A leucine in a loop of a bacterial nucleotidyltransferase stands out at this site, because both chains of the starting antibody Fv reach it: the heavy chain lies against it, and each chain hydrogen-bonds to its backbone.

Target sequence: MNEQLEKFLKVLKILLKKLDGIDFALLGTFNLSLQGIEIIPGDLDLLTDDEGIEKISQIFKSTVAKEKEVGYKETQFQIEGIEVHVVSNKKNSLRPQNFKKHLVWIEKEGLKIPCMSLESELSFYQQAGREKDRGKVRLIQERLQKLK

Starting Fv: VH: DVQLQESGPSLVKPSQTLSLTCSVTGDSESFYPWSWIRKFPGNRLEYMGYVNYKDNTKYNPSLKSRISITRDTSKNQYYLDLNSVTTEDTATYYCANGPLTYWGQGTLVTVSA VL: DIVLTQSPATLSVTPGNSVSLSCRASQSGVVIVHWYQQKSHESPRLLIKYTGDLESGIPSRFSGSGSGTDFTLSINSVETEDFGMYFCQQQFWGIATFGGGTKLEIK

Predicted starting complex, target first:
Amino acid sequence: MNEQLEKFLKVLKILLKKLDGIDFALLGTFNLSLQGIEIIPGDLDLLTDDEGIEKISQIFKSTVAKEKEVGYKETQFQIEGIEVHVVSNKKNSLRPQNFKKHLVWIEKEGLKIPCMSLESELSFYQQAGREKDRGKVRLIQERLQKLK
Amino acid sequence: DVQLQESGPSLVKPSQTLSLTCSVTGDSESFYPWSWIRKFPGNRLEYMGYVNYKDNTKYNPSLKSRISITRDTSKNQYYLDLNSVTTEDTATYYCANGPLTYWGQGTLVTVSA
Amino acid sequence: DIVLTQSPATLSVTPGNSVSLSCRASQSGVVIVHWYQQKSHESPRLLIKYTGDLESGIPSRFSGSGSGTDFTLSINSVETEDFGMYFCQQQFWGIATFGGGTKLEIK
Repeated sequence: MNEQLEKFLKVLKILLKKLDGIDFALLGTFNLSLQGIEIIPGDLDLLTDDEGIEKISQIFKSTVAKEKEVGYKETQFQIEGIEVHVVSNKKNSLRPQNFKKHLVWIEKEGLKIPCMSLESELSFYQQAGREKDRGKVRLIQERLQKLK
Repeated sequence: DVQLQESGPSLVKPSQTLSLTCSVTGDSESFYPWSWIRKFPGNRLEYMGYVNYKDNTKYNPSLKSRISITRDTSKNQYYLDLNSVTTEDTATYYCANGPLTYWGQGTLVTVSA
Repeated sequence: DIVLTQSPATLSVTPGNSVSLSCRASQSGVVIVHWYQQKSHESPRLLIKYTGDLESGIPSRFSGSGSGTDFTLSINSVETEDFGMYFCQQQFWGIATFGGGTKLEIK
């Protein structure tokens, strides 16, 4: 847990420096972990917009592709062995169009991290209805109850 | 833009199966669920259920033994089957995309002997 | 199941005045509602997503707010085209549910 967290925070520190001036937010299991959910992070997932994904791909010299089934733009690259996956929010997505209104800023080890709110993550997982996400839904619901 | 259109019978007899089709044109979203909603006389809306791009379904518990939602992606069509209807199933039926941004025009179905 | 109670059931207003429509959830833990407008013989129209996010193409006189169990749709300076039914909706607890609606009518 501590070693995995430290590895992801090291990569995130690099991202925060290189992506200065680009609107983005942390998604997924690392986001959930930073917000107090006991879960092992898989990849480092980021949400951005169409302008942001093009800028990020230029910085990391990665290819922007259109996901075959849902059609959102995505790019991926590695930093120090950690897979970083970036998606662009698309029209009619299951995520807020103005994702910046749904940020929670997490301070960890001197970093100020833009994270998607647990409420927005819960809304996404419930609307997507994927079987693999049932555990995440329960964990997020339990966390939100404790934060009240 | 996405356009949705419901089609099917406007009159169904009690105990029969109500079968409706939602035809989708424009940018369809195979990842997002496609939903059926109905509006009763008296303006009450009821979410009936959805089917998603992997054929996972979720149904309103009040309907789960009677409802089936399916899809045919080659036709961009989504289907509602509601079994054993009664006069209480008289409503305007809508299909909608997952975020409920786009709704069909609605089709009134009357259940009457 | 979460019950959404909308009040008032009917709201009469003179065009130009401002109004607030209430949506109350039966349990805490509903943190996001969405708002829809439905005029006679039309389909529901999305106005507000995520409690406060104005949908593209919706006039800025519409706004949403709230948290916990209490949510509000506000219409600043009501126009004649605004009369009709208004519904709140949630998707966080079980199957999606709608409120019973508020009818906005001319005074």

All structures here are computed, and every verdict on binding is a prediction drawn from a modelled interface, not a measurement. Numbering runs sequentially along each chain, not by an antibody scheme. Binder residues are marked heavy or light; the others, like that leucine, L94, are the target's. Each round tests substitutions on the baseline, the best design so far.

## Round 1: light G52Y

Light G52Y ranks far worse than the starting design, which remains the baseline. This CDR-L2 glycine hydrogen-bonds through its backbone to target K101. With tyrosine, the Fv cannot be placed reliably on the target, so there are no new contacts to read. Glycine permits close approach and unusual backbone angles, and a side chain may interfere with either.

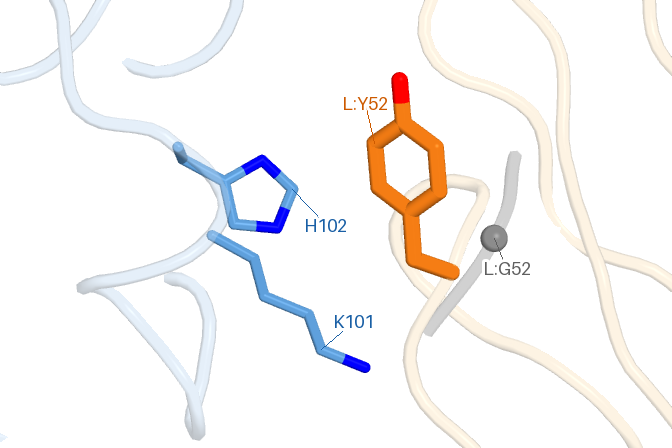
Light G52Y near target K101 and H102, with the old side chain in gray, the new one in orange and target residues in blue. In every panel, a dashed line is a polar contact in that particular model; only those that persist from model to model count as bonds in the text.

## Round 2: heavy S30T

Heavy S30T performs about the same in silico and is not kept. Serine and threonine at this CDR-H1 position both hydrogen-bond to the backbone of target E69. The hydroxyl is preserved, and the added methyl group seems to offer nothing.

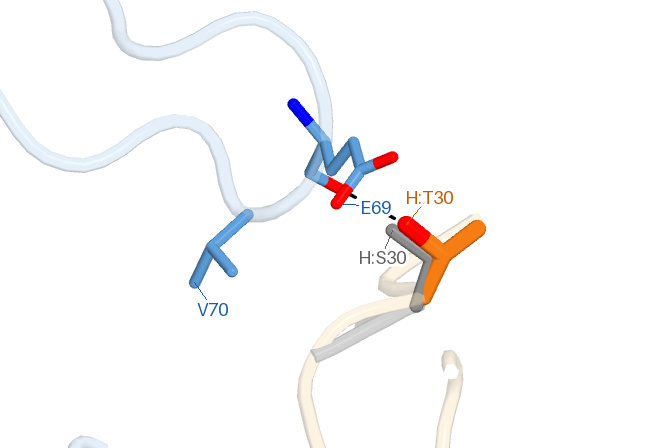
Heavy S30T beside target E69 and V70.

## Round 3: light S28G

With light S28G, the design is predicted to bind worse, so serine stays. Its hydrogen bond from CDR-L1 to target K148 disappears, and glycine makes no lasting contact. Distant contacts go too: heavy S30 with E69, heavy P99 with L94, and light G52 with K101. The serine may help steady the whole Fv.

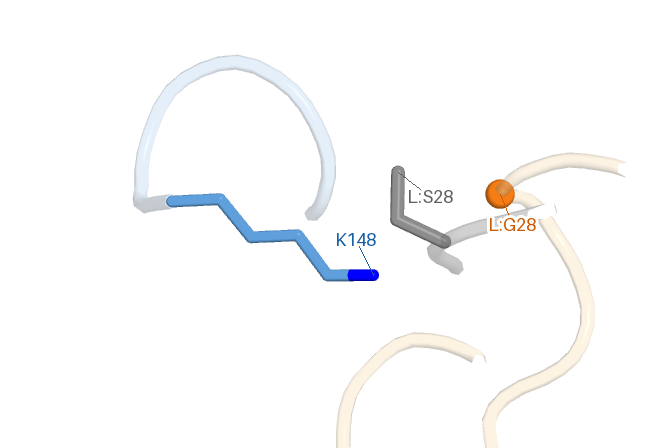
Light S28G beside target K148.

## Round 4: heavy Y32Q

Heavy Y32Q ranks about level with the baseline and is set aside. The CDR-H1 tyrosine rests against target N92, S93 and L94 and hydrogen-bonds to the L94 backbone, whereas glutamine only grazes V70. Some other contacts lapse, but heavy R71 gains a salt bridge to E69 and heavy K58 a hydrogen bond to the G129 backbone. Such gains plausibly offset the losses.

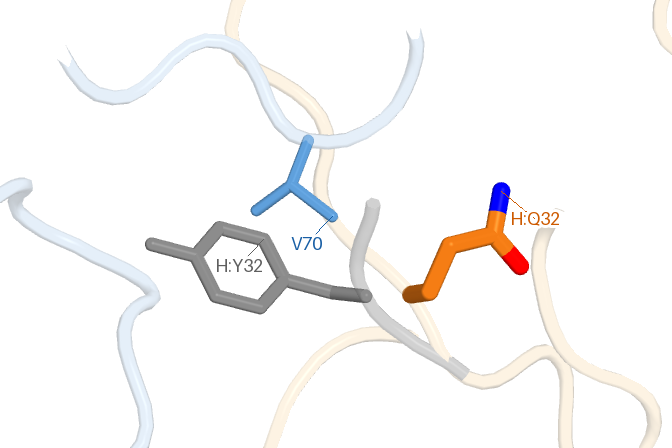
Heavy Y32Q near target V70, with the old binder overlaid on the new pose.

## Round 5: heavy Y50W + light D53E

Heavy Y50W + light D53E underperforms in silico, and neither is carried forward. Heavy position 50, in CDR-H2, meets the target only faintly with either ring. Light D53, in CDR-L2, forms a salt bridge with target K101 and both leans on and hydrogen-bonds to H102; the longer glutamate keeps only the hydrogen bond. Its reach may be unsuitable, but the pairing prevents assigning blame.

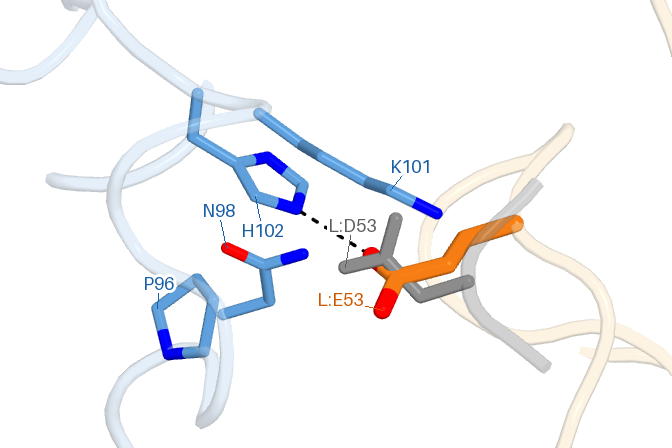
Light D53E among target P96, N98, K101 and H102.

## Round 6: light G52D + light W93K

Light G52D + light W93K is predicted to bind far worse, and the baseline stands. Beforehand, light G52 bonds to target K101, while light W93, in CDR-L3, brushes Q126, Q141 and Q145. Afterwards, no dependable complex emerges. An aspartate near a lysine looks attractive, yet the result fits a need for glycine, although the tryptophan's replacement could also be responsible.

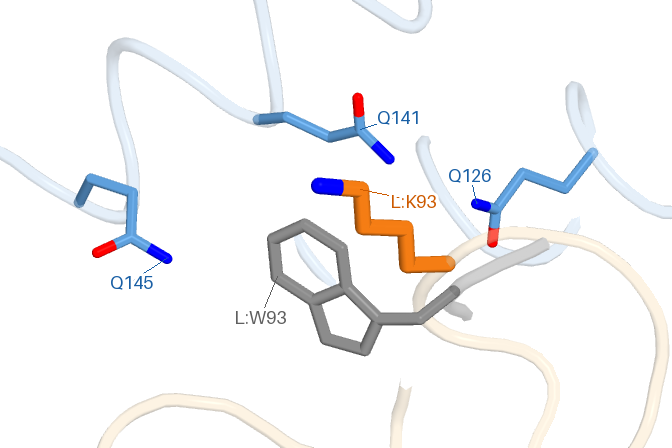
Light W93K near target Q126, Q141 and Q145.

## Round 7: heavy F31I + light G52D

The pair heavy F31I + light G52D ranks far worse and is dropped. Heavy F31, in CDR-H1, nestles against target V70, L94 and F124, but the variant's placement is too uncertain to show what isoleucine does. Every replacement of light G52 tried so far shares this outcome, which casts suspicion on losing the glycine without isolating it here.

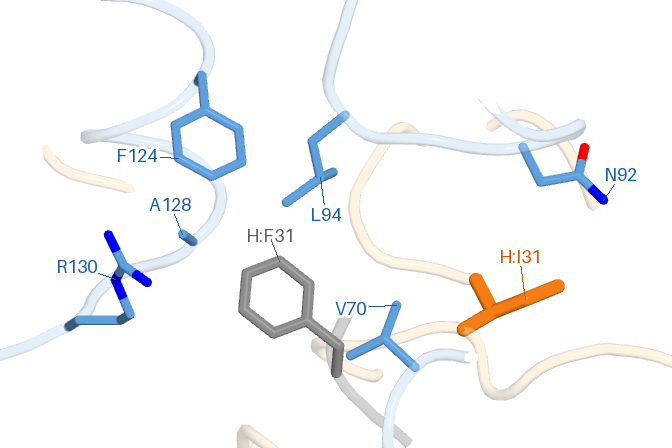
Heavy F31I with target V70, N92, L94, F124, A128 and R130, the variant overlaid on the earlier design's pose.

## Round 8: heavy Y32G

Heavy Y32G leaves predicted binding about unchanged and is not adopted. Without the ring against target N92, S93 and L94, glycine just skims E69 and V70, and the Fv shifts. The heavy chain loses salt bridges to K90 and K91, while the light chain gains contacts with R95, S123 and Q127. As with glutamine, the interface appears to compensate: a well-connected residue need not be essential.

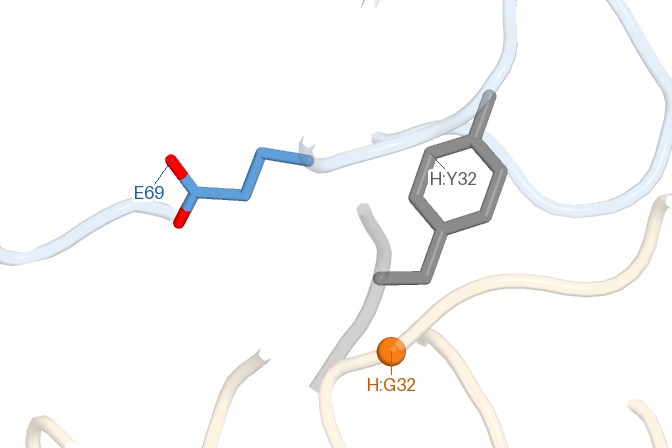
Heavy Y32G near target E69, with the old binder overlaid on the new pose.

## Round 9: light D53N

Light D53N underperforms by a wide margin in silico, so aspartate remains. Asparagine is similar in size but lacks the charge for the salt bridge to target K101, and the variant finds no convincing binding position. Charge therefore probably matters in this baseline, though glutamate in round 5 hints that charge alone may not suffice.

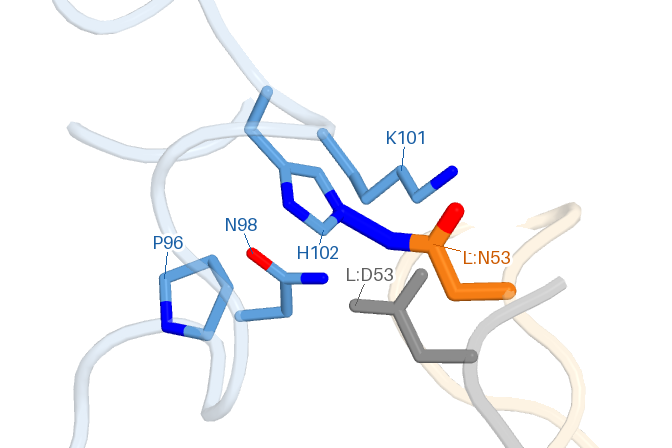
Light D53N among target P96, N98, K101 and H102.

## Round 10: heavy G98D

Heavy G98D ranks far worse and is discarded. This CDR-H3 glycine has only a glancing contact with target Q127, and the variant yields no trustworthy complex, so contacts do not explain the drop. The loop may have no room for a charged side chain.

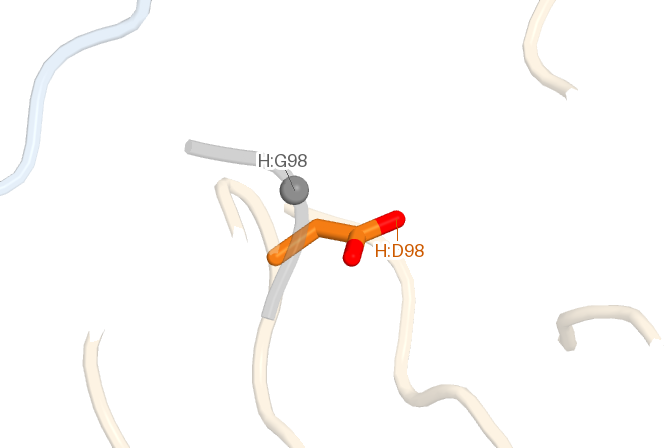
Heavy G98D, with no target residue near enough to draw.

## Round 11: heavy F31S

Heavy F31S is predicted to bind better and becomes the baseline. It exchanges the ring's hydrophobic contacts with target V70, L94 and F124 for a hydrogen bond to the E69 backbone, which heavy S30 gives up. Heavy P33 now meets A128, heavy N52 bonds to the G129 backbone, and light F92 reaches L144, although light G52 loses its bond to K101. The smaller residue may let the surrounding loops settle more favorably.

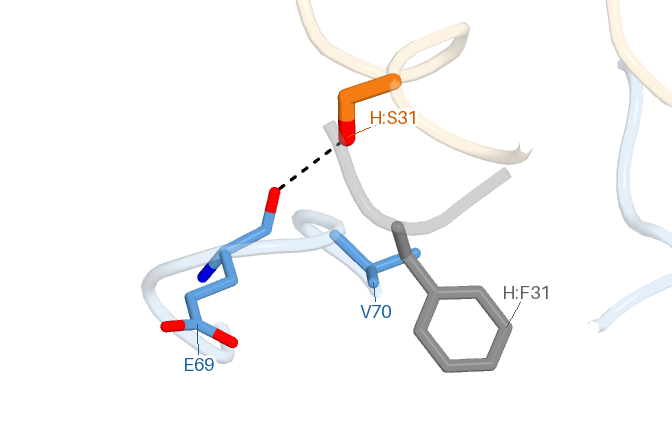
Heavy F31S beside target E69 and V70, with the old binder overlaid on the new pose.

## Round 12: heavy P33Y + heavy T101Y

Heavy P33Y + heavy T101Y outperforms the new baseline in silico, and both are carried forward. In CDR-H1, the proline touches target A128, whereas the tyrosine lies against L94, perhaps restoring cover lost with heavy F31. In CDR-H3, the threonine brushes N92, and its replacement brushes K91 and S93 as well. Hydrogen bonds from CDR-H2 to the A128 and G129 backbone also rearrange. Neither substitution can be credited alone.

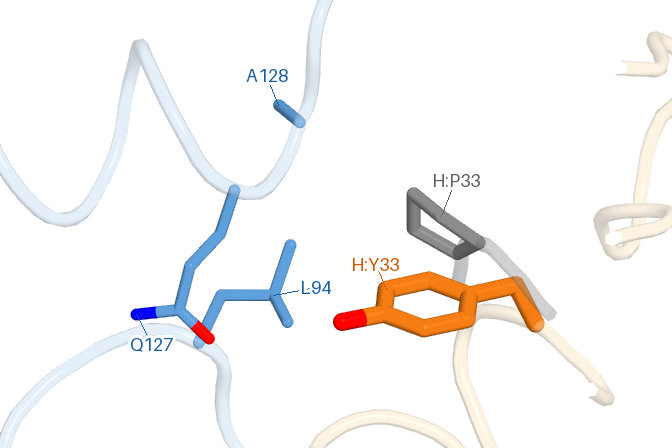
Heavy P33Y with target L94, Q127 and A128.

## Round 13: light F92L

Light F92L ranks better and joins the baseline. By now this CDR-L3 phenylalanine only skims target Q126 and Q141. Leucine fits against L122 and S123, and its backbone hydrogen-bonds to Q126 and Q141. Across the interface, heavy Y33 gains a hydrogen bond to Q127. A compact, branched side chain probably suits this helical surface better than a flat ring, letting the backbone approach.

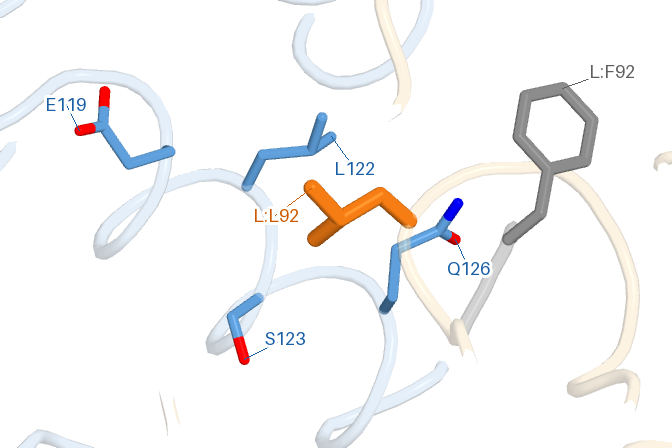
Light F92L with target E119, L122, S123 and Q126, the old binder overlaid on the new pose.

## Round 14: heavy G98R

With heavy G98R, predicted binding is far worse, and glycine is retained. The glycine now has no persistent target contact; arginine adds a hydrogen bond to the Q127 backbone, while heavy Y50 loses its bond to the G129 backbone. That trade hardly explains so large a fall. Since both charges fare badly here, crowding, backbone strain or charge burial seems likelier.

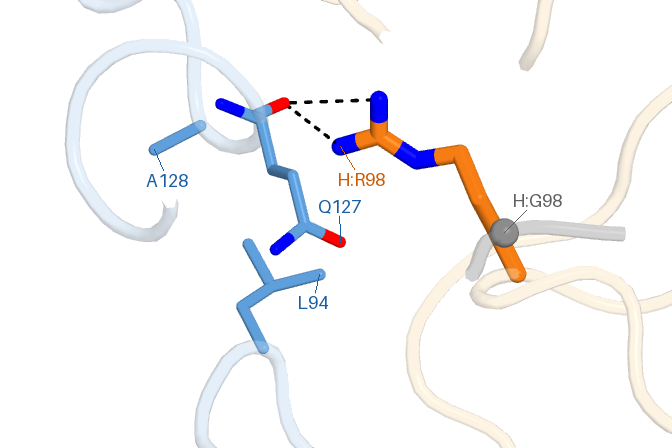
Heavy G98R near target L94, Q127 and A128.

## Round 15: light G94S

Light G94S strongly underperforms in silico and is not kept. The CDR-L3 glycine grazes target Q126 and Q141, and serine still grazes Q126. Further off, heavy Y50 and heavy N52 lose their bonds to the G129 and A128 backbone, and heavy Y32 leaves S93. Even a small side chain may reshape this loop and unsettle the other chain.

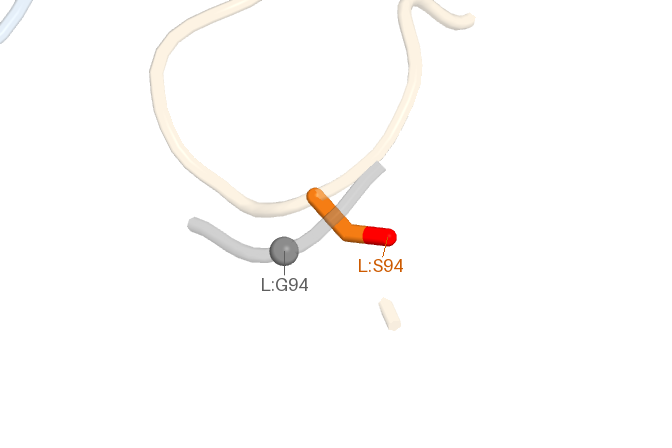
Light G94S, with no target residue close enough to show.

## Round 16: heavy Y53K

Heavy Y53K ranks about the same, leaving the baseline unchanged. The CDR-H2 tyrosine lies along target E69 and V70, while lysine hydrogen-bonds to the E69 backbone without forming the salt bridge their charges might suggest. One kind of contact apparently substitutes for the other.

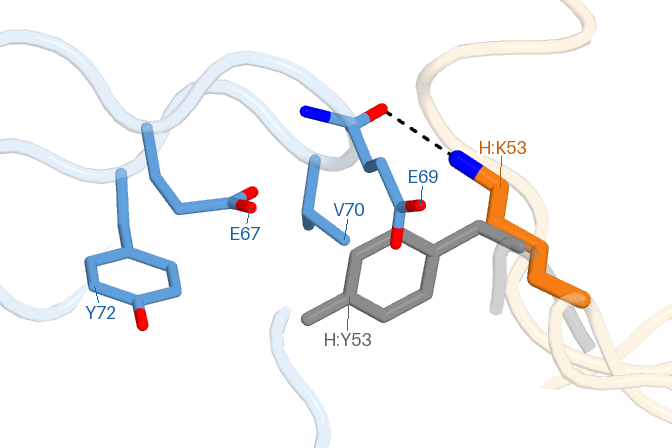
Heavy Y53K near target E67, E69, V70 and Y72.

## What this target wants

The best design is that of round 13, heavy F31S + heavy P33Y + heavy T101Y + light F92L. It ranks far better than the start, and its interface is modelled with confidence.

Final Fv: VH: DVQLQESGPSLVKPSQTLSLTCSVTGDSESSYYWSWIRKFPGNRLEYMGYVNYKDNTKYNPSLKSRISITRDTSKNQYYLDLNSVTTEDTATYYCANGPLYYWGQGTLVTVSA VL: DIVLTQSPATLSVTPGNSVSLSCRASQSGVVIVHWYQQKSHESPRLLIKYTGDLESGIPSRFSGSGSGTDFTLSINSVETEDFGMYFCQQQLWGIATFGGGTKLEIK

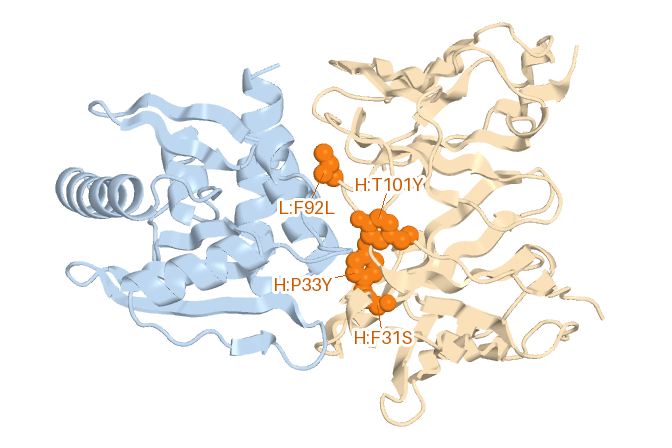
The whole final complex, with the target in pale blue, the binder in pale orange and side chains that differ from the start as orange spheres.

The predictions favor tyrosines around target L94, supplied by heavy Y32, heavy Y33 and light Y50, with a small polar residue at heavy 31. Heavy Y33 and heavy Y101, which ends up against target N92, are supported only as a pair. On the helices, the predictions favor leucine at light 92, against L122 and S123, while polar heavy Y50 and heavy N52 bond to the target backbone from Q127 to G129. Aspartate is preferred at light 53, beside H102, although its K101 salt bridge is absent from the final model, and serine is preferred to glycine at light 28.

Heavy 30, 32 and 53 tolerate the replacements tried, without predicted gain. The changes to avoid are neutralizing light D53 and adding side chains at light G52, heavy G98 or light G94. These glycines make little contact with the target, yet every variant that replaces one is predicted to bind far worse.